Binder mutations against the Chitinophaga glycine cleavage system H protein

The target is the glycine cleavage system H protein from Chitinophaga.

Target sequence: MKILPVSRPRISFTPNHEWIDFNGSVGFVGISAYRLRGIESITTIKWYNPKGIVDKGTVIAEIHTSDQIIPLLAPVSCKYLGQNQKLSGNLNLILESPQDKGWLFFVTPLKFYNQEPLLSPESYQRVIRAEMTSKLS

Starting minibinder sequence: NYSYSDYYFLSAKFLQQIDDLLFYRVLIQHKKTGRERIQYALVVDDGTDDTDEEVAQGLREILEQ

This is the structural model for those sequences.
Amino acid sequence: MKILPVSRPRISFTPNHEWIDFNGSVGFVGISAYRLRGIESITTIKWYNPKGIVDKGTVIAEIHTSDQIIPLLAPVSCKYLGQNQKLSGNLNLILESPQDKGWLFFVTPLKFYNQEPLLSPESYQRVIRAEMTSKLS
Amino acid sequence: NYSYSDYYFLSAKFLQQIDDLLFYRVLIQHKKTGRERIQYALVVDDGTDDTDEEVAQGLREILEQ
């Protein structure tokens, strides 16, 4: 019996506000609470359902909200496994629990993903703070 | 750390098959603290007709040692 490699448990972020929660052989992917701030409702999700291996930055879905469309990108090179089935008929879970139960899709990272930079939670906080400062313009 | 040698395997629950991968939810317990955690494992379906018990035993062996 062969188990796919497991990752060190951790959560990481992208500059596009995706998070990935590495848990055993998989990573769960969602959108940060910061990115979703001020959004009142999710109207639909357009899923591209890629087959097999995708590169980091591949568009996995478009999240259609009350006032904008948010592209959801693969955070690392990975095999796409599927979407969160609990969202069927309950898209509001994304807004209610964006960094926990509102995860969107899950993947198994390719064995070289550690060569692709991701932001630690601390580094992500610095990115958000810089964005808020520049927003004064 | 990321080593499973610090954990007891408690149980595994089959969730679904994805292509040639069997997706399991695994309950583990830290040997020293007793804290339980959920981990997820993907097992390659190599065409053998392993029982749920045989898969759980294989997961235990890999996850604990």

All structures and binding effects below are predicted by computation, not measured in a lab.

The first design makes the binder mutations Phe23→Leu/Ile62→Lys. Phe23, on strand 2, rests against target Val26 and Phe106, and Ile62, on the helix, against target Ile3. The modelled interface improves, and this becomes the parent, the best design so far and the basis for further mutations. Leu23 keeps only the Phe106 contact, while Lys62 still meets Ile3, presumably through the hydrocarbon part of its side chain. Neither mutation can be credited alone, and the contacts do not explain the gain.

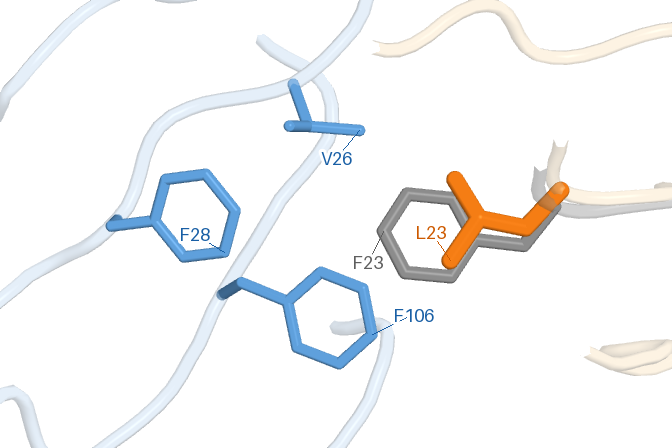
Phe23→Leu beside target Val26, Phe28 and Phe106, with the old side chain gray, the new one orange and target residues blue. In every panel, a dashed line is a polar contact in that particular model; the text goes by what most predictions agree on, which may be fewer bonds.

In Gln16→Met/Tyr40→Asn, Gln16 on strand 1 only grazes target Phe106. Tyr40, on strand 3, lies against target Asn23, Val26 and Phe28 and pairs its backbone with Ser25. The design ranks far worse than the parent. The binder shifts, placing Asn40 by target Pro15 and Asn16, and Met16 on target Val127. Losing the broad aromatic ring may remove an anchor for the original placement.

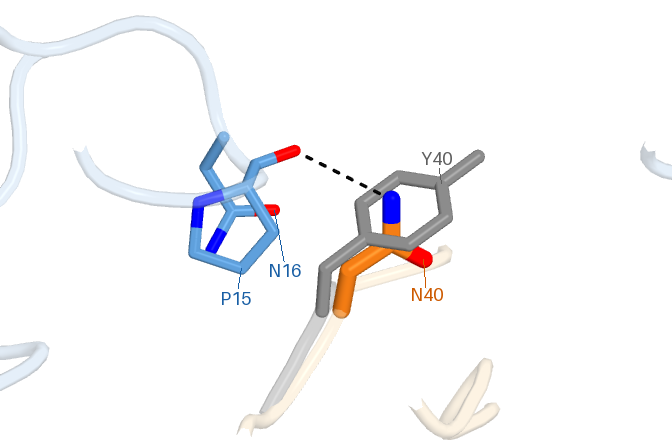
Tyr40→Asn with target Pro15 and Asn16, the two binders superimposed.

Next is Leu42→Met/Leu59→Lys. Leu42, on strand 3, nestles among target Leu4, Ser25, Val26 and Thr108, and Leu59, on the helix, touches target Ile3. The pair is expected to reduce affinity sharply. Met42 keeps the backbone hydrogen bonds and reaches target Leu81, but no longer packs against Ser25, Val26 or Thr108, and Lys59 has no stable contact. Lost packing at either site could be responsible.

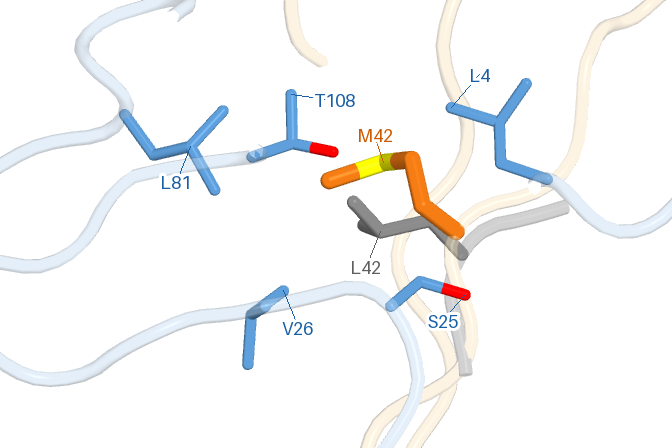
Leu42→Met among target Leu4, Ser25, Val26, Leu81 and Thr108.

Ser3→Asn/Gly58→Ala changes a loop serine with no lasting target contact and a helix glycine that brushes target Met1 and Ile3. The ranking is essentially unchanged, so the parent stays. Asn3 remains free, and Ala58 sets its methyl group against Met1, apparently too small an addition to matter.

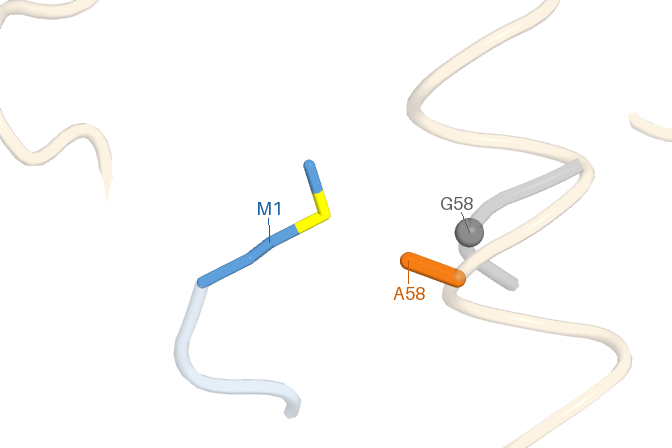
Gly58→Ala next to target Met1.

Tyr40→Arg/Val43→Tyr alters two strand 3 residues, the tyrosine lying on target Asn23, Val26 and Phe28 and a valine touching target Met1. The modelled interface deteriorates badly. The binder cannot be placed reliably, so there are no new contacts to read. A flexible, charged arginine may be a poor substitute for the ring, though the bulk added at 43 could also contribute.

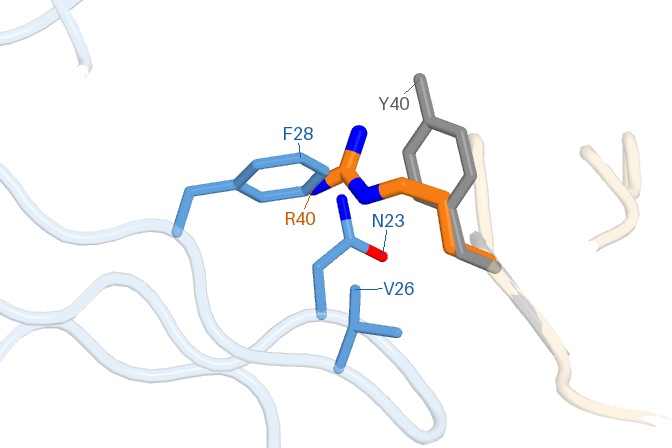
Tyr40→Arg overlaid on the parent complex, with target Asn23, Val26 and Phe28.

Leu42→Tyr/Lys62→Ile replaces the leucine held by target Leu4, Ser25, Val26 and Thr108, and restores the starting residue beside target Ile3. This design ranks far lower, with no dependable binding geometry. Since the starting binder accommodates Ile62, the likelier cause is a tyrosine too large for the leucine's site.

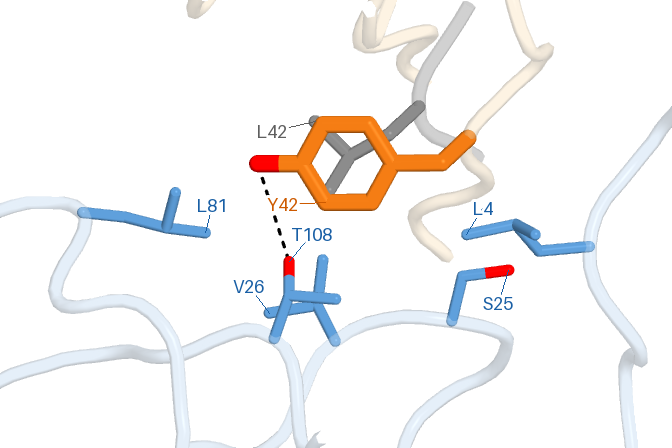
Leu42→Tyr with target Leu4, Ser25, Val26, Leu81 and Thr108.

Asn1→Gln/Gly47→Asp involves two loop residues, neither in steady contact with the target. Predicted affinity stays about level, and the parent is retained. Gln1 just skims target Phe112 and Asp47 finds no partner, which suggests that both remain peripheral.

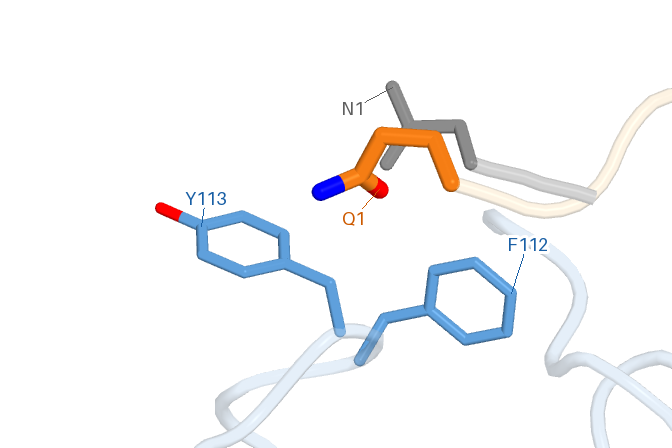
Asn1→Gln near target Phe112 and Tyr113.

Asp50→Tyr/Leu63→Tyr involves a loop residue and a helix residue, again with no steady target contact. The design ranks higher and becomes the parent. Tyr50 rests on target Met1, while Tyr63 lies against target Val6 and hydrogen-bonds to its backbone. Binder Lys62 also gains a hydrogen bond to the backbone of target Ile3. The larger side chains probably help by reaching the target's N-terminal segment, though their shares cannot be separated.

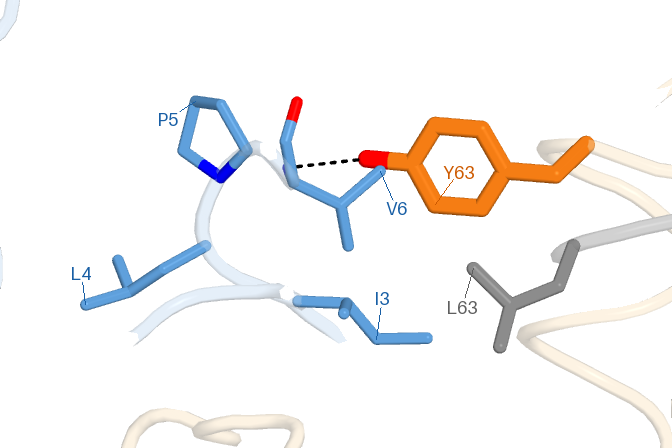
Leu63→Tyr alongside target Ile3, Leu4, Pro5 and Val6.

In Tyr2→Phe/Ala41→Ile, the loop residue Tyr2 sits against target Arg8 and Pro9, and Ala41 on strand 3 hardly reaches target Ser25. These mutations are expected to enhance affinity, and both pass into the new parent. Phe2 keeps the same partners without the hydroxyl, and Ile41 reaches target Val6. Nearby, binder Arg37 now touches target Pro9, and binder Gln39 hydrogen-bonds to target Asn23 and Gly24, although Lys62 loses its hydrogen bond and Tyr40 its packing on Asn23. The benefit may come from a small resettling along the strand.

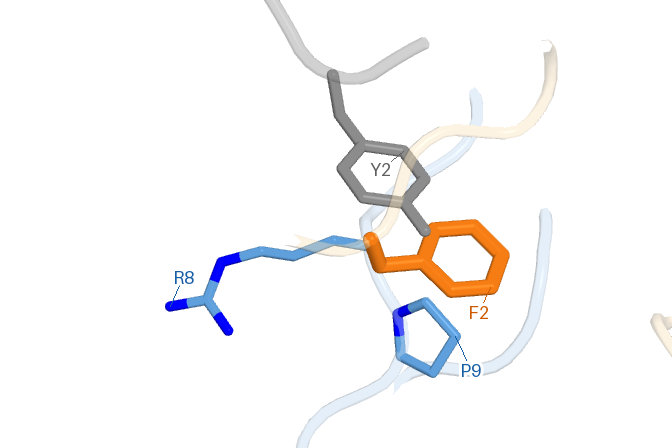
Tyr2→Phe with target Arg8 and Pro9, the two binders superimposed.

Leu23→Glu/Lys62→Arg changes the residues touching target Phe106 and Ile3, respectively. The result ranks far worse, and the binder's position becomes uncertain. A plausible reason is the cost of stripping water from a carboxylate to set it against a phenylalanine ring.

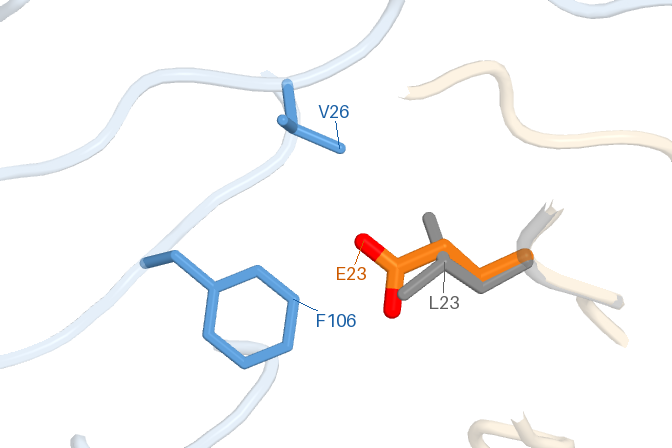
Leu23→Glu overlaid on the parent complex, with target Val26 and Phe106.

Leu42→Ser/Tyr50→Ala exchanges the leucine that contacts target Leu4, Ser25, Val26 and Thr108 and the tyrosine on target Met1. Predicted affinity falls steeply. Ser42 preserves the backbone hydrogen bonds but packs only against Leu4, Ala50 loses Met1, and binder Ile18 comes away from target Phe106. A new salt bridge from binder Asp20 to target Lys79 apparently cannot offset so much lost packing.

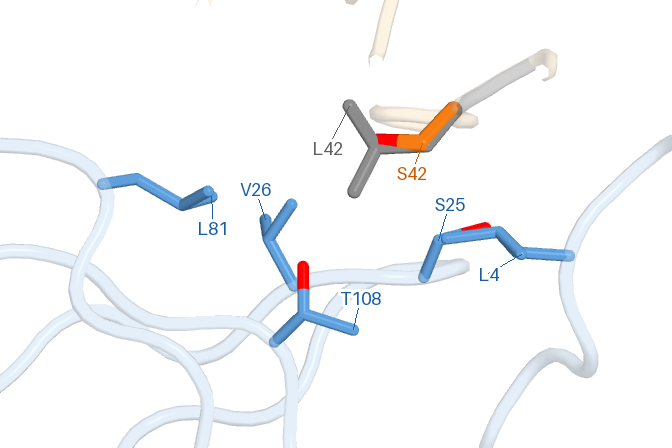
Leu42→Ser among target Leu4, Ser25, Val26, Leu81 and Thr108.

Arg37→Phe/Gln39→His acts on strand 3, where Arg37 touches target Pro9 and Gln39 hydrogen-bonds to target Asn23 and the Gly24 backbone. The design ranks about even with the parent and is not carried forward. Phe37 has no stable partner, His39 leans on Asn23, and binder Ile41 loses target Val6. The contacts given up therefore seem dispensable or easily replaced.

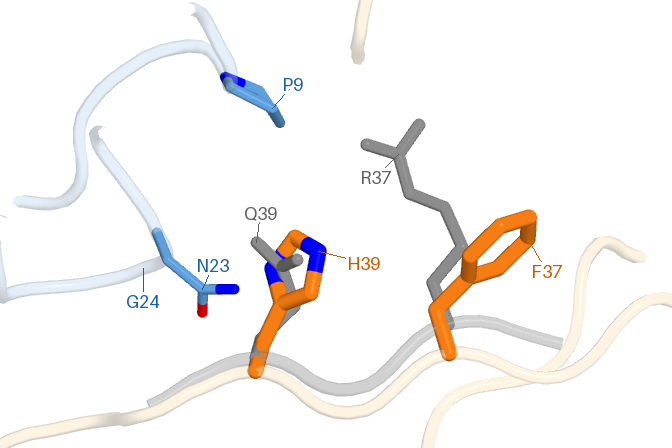
Arg37→Phe/Gln39→His with target Pro9, Asn23 and Gly24.

Leu42→Asn/Tyr50→Val returns to the leucine between target Leu4, Ser25, Val26 and Thr108 and the tyrosine covering target Met1. Here the modelled interface deteriorates greatly. Asn42 hydrogen-bonds to Thr108 but loses Val26, Val50 does not hold Met1, and binder Ile18 again leaves target Phe106. The new polar bond seems a poor trade for the nonpolar contacts.

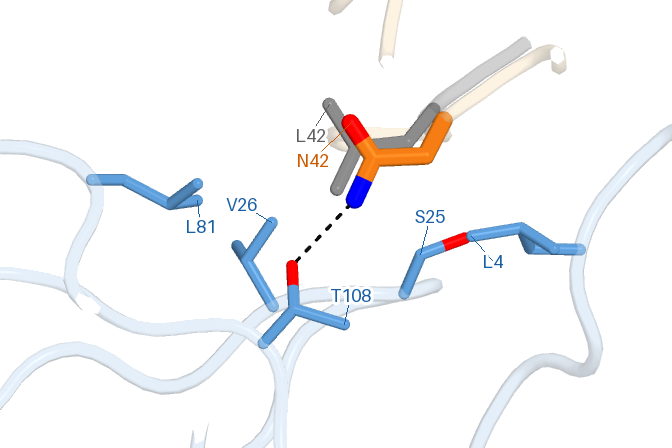
Leu42→Asn beside target Leu4, Ser25, Val26, Leu81 and Thr108.

With Ile41→Ala/Lys62→Arg, the residues replaced touch target Val6 and Ile3, respectively. Little change in affinity is expected, and the parent stands. Ala41 only brushes target Ser25, while Arg62 keeps Ile3 and hydrogen-bonds to the backbone of target Met1. Either Ile41 contributes little or the new contacts compensate. Tolerance of Arg62 here also points to Glu23 as the main problem in the earlier pairing.

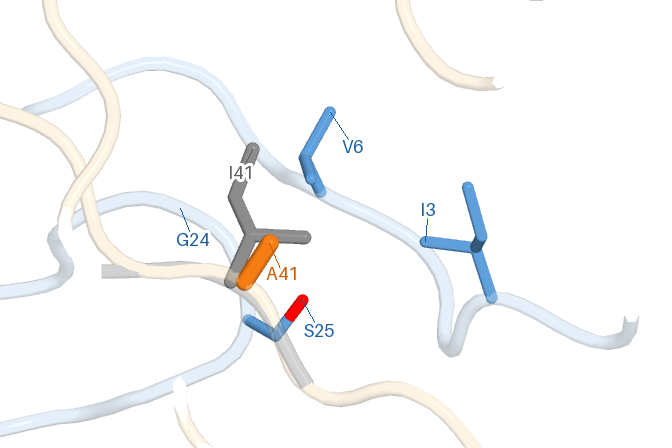
Ile41→Ala with target Ile3, Val6, Gly24 and Ser25.

In Leu42→Gln/Val44→Glu, Leu42 contacts target Leu4, Ser25, Val26 and Thr108, and Val44, on the same strand, touches target Lys2 and pairs with its backbone. The design ranks much lower. Gln42 retains most of the leucine's neighbors and hydrogen-bonds to Thr108, and Glu44 keeps Lys2 and adds Leu4. Binder Ile18, Arg37 and Ile41, however, each lose a contact. With the local contacts so well preserved, the penalty may come from burying polar groups.

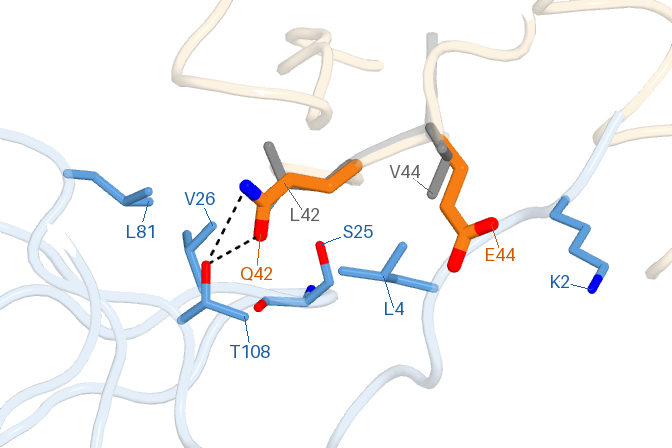
Leu42→Gln/Val44→Glu with target Lys2, Leu4, Ser25, Val26, Leu81 and Thr108.

Ile41→Gln/Lys62→Phe replaces the residues lying on target Val6 and Ile3. The ranking scarcely moves, and neither mutation is kept. Gln41 touches Ile3 and hydrogen-bonds to the backbone of target Leu4, and Phe62 spans Ile3 and Val6. Binder Ile38 and Gln39 lose their hydrogen bonds around target Asn23 and Gly24, so gains and losses may cancel.

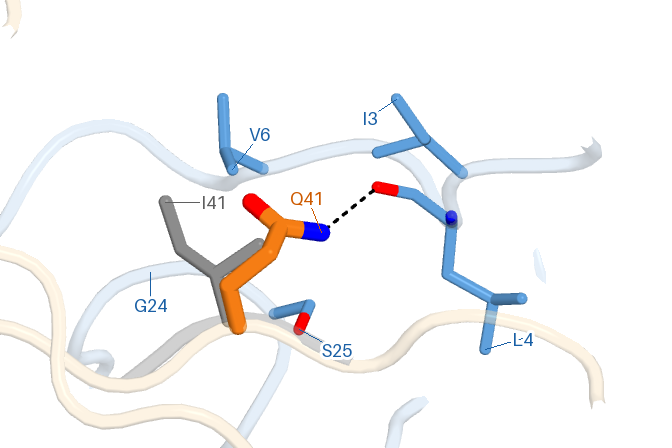
Ile41→Gln near target Ile3, Leu4, Val6, Gly24 and Ser25.

The best design overall carries Tyr2→Phe/Phe23→Leu/Ala41→Ile/Asp50→Tyr/Ile62→Lys/Leu63→Tyr. It ranks far higher than the start, and its interface is predicted with confidence.

Final sequence: NFSYSDYYFLSAKFLQQIDDLLLYRVLIQHKKTGRERIQYILVVDDGTDYTDEEVAQGLREKYEQ

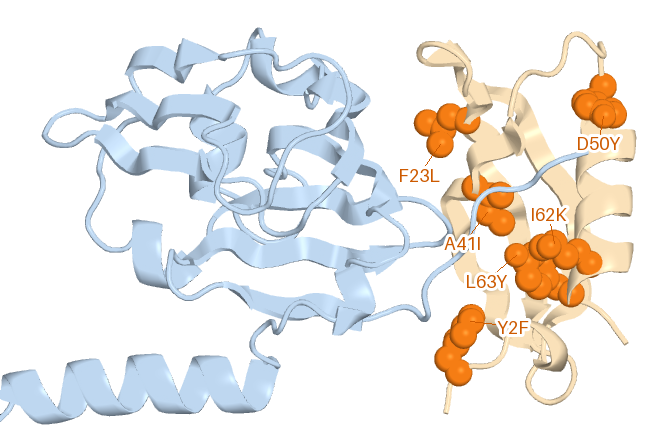
The whole final complex, with the target pale blue, the binder pale orange and side chains that differ from the start as orange spheres.

For this target, the predictions favor a binder strand whose backbone pairs with target Ser25, Leu4 and Lys2 through positions 40, 42 and 44. They prefer aromatic tyrosine at 40 and branched, nonpolar leucine at 42. Every design replacing either ranks far worse, although each also carries a second mutation. Beside that strand, the favored binder sets nonpolar Ile18 and Leu23 against target Phe106 and Leu21 against target Leu4, while its Asp19 forms a salt bridge with target Lys79.

The predictions also favor covering the target's N-terminal segment with aliphatic and aromatic side chains: binder Val43, Tyr50 and Val55 on Met1, Leu59 on Ile3, Tyr63 on Val6, and a ring at position 2 on Arg8 and Pro9. Binder positions 37, 39, 41 and 62 appear to accept varied chemistry. What the models argue against is charge at 23, loss of the ring at 40, and a polar, bulkier or unbranched residue at 42, even one that adds a hydrogen bond.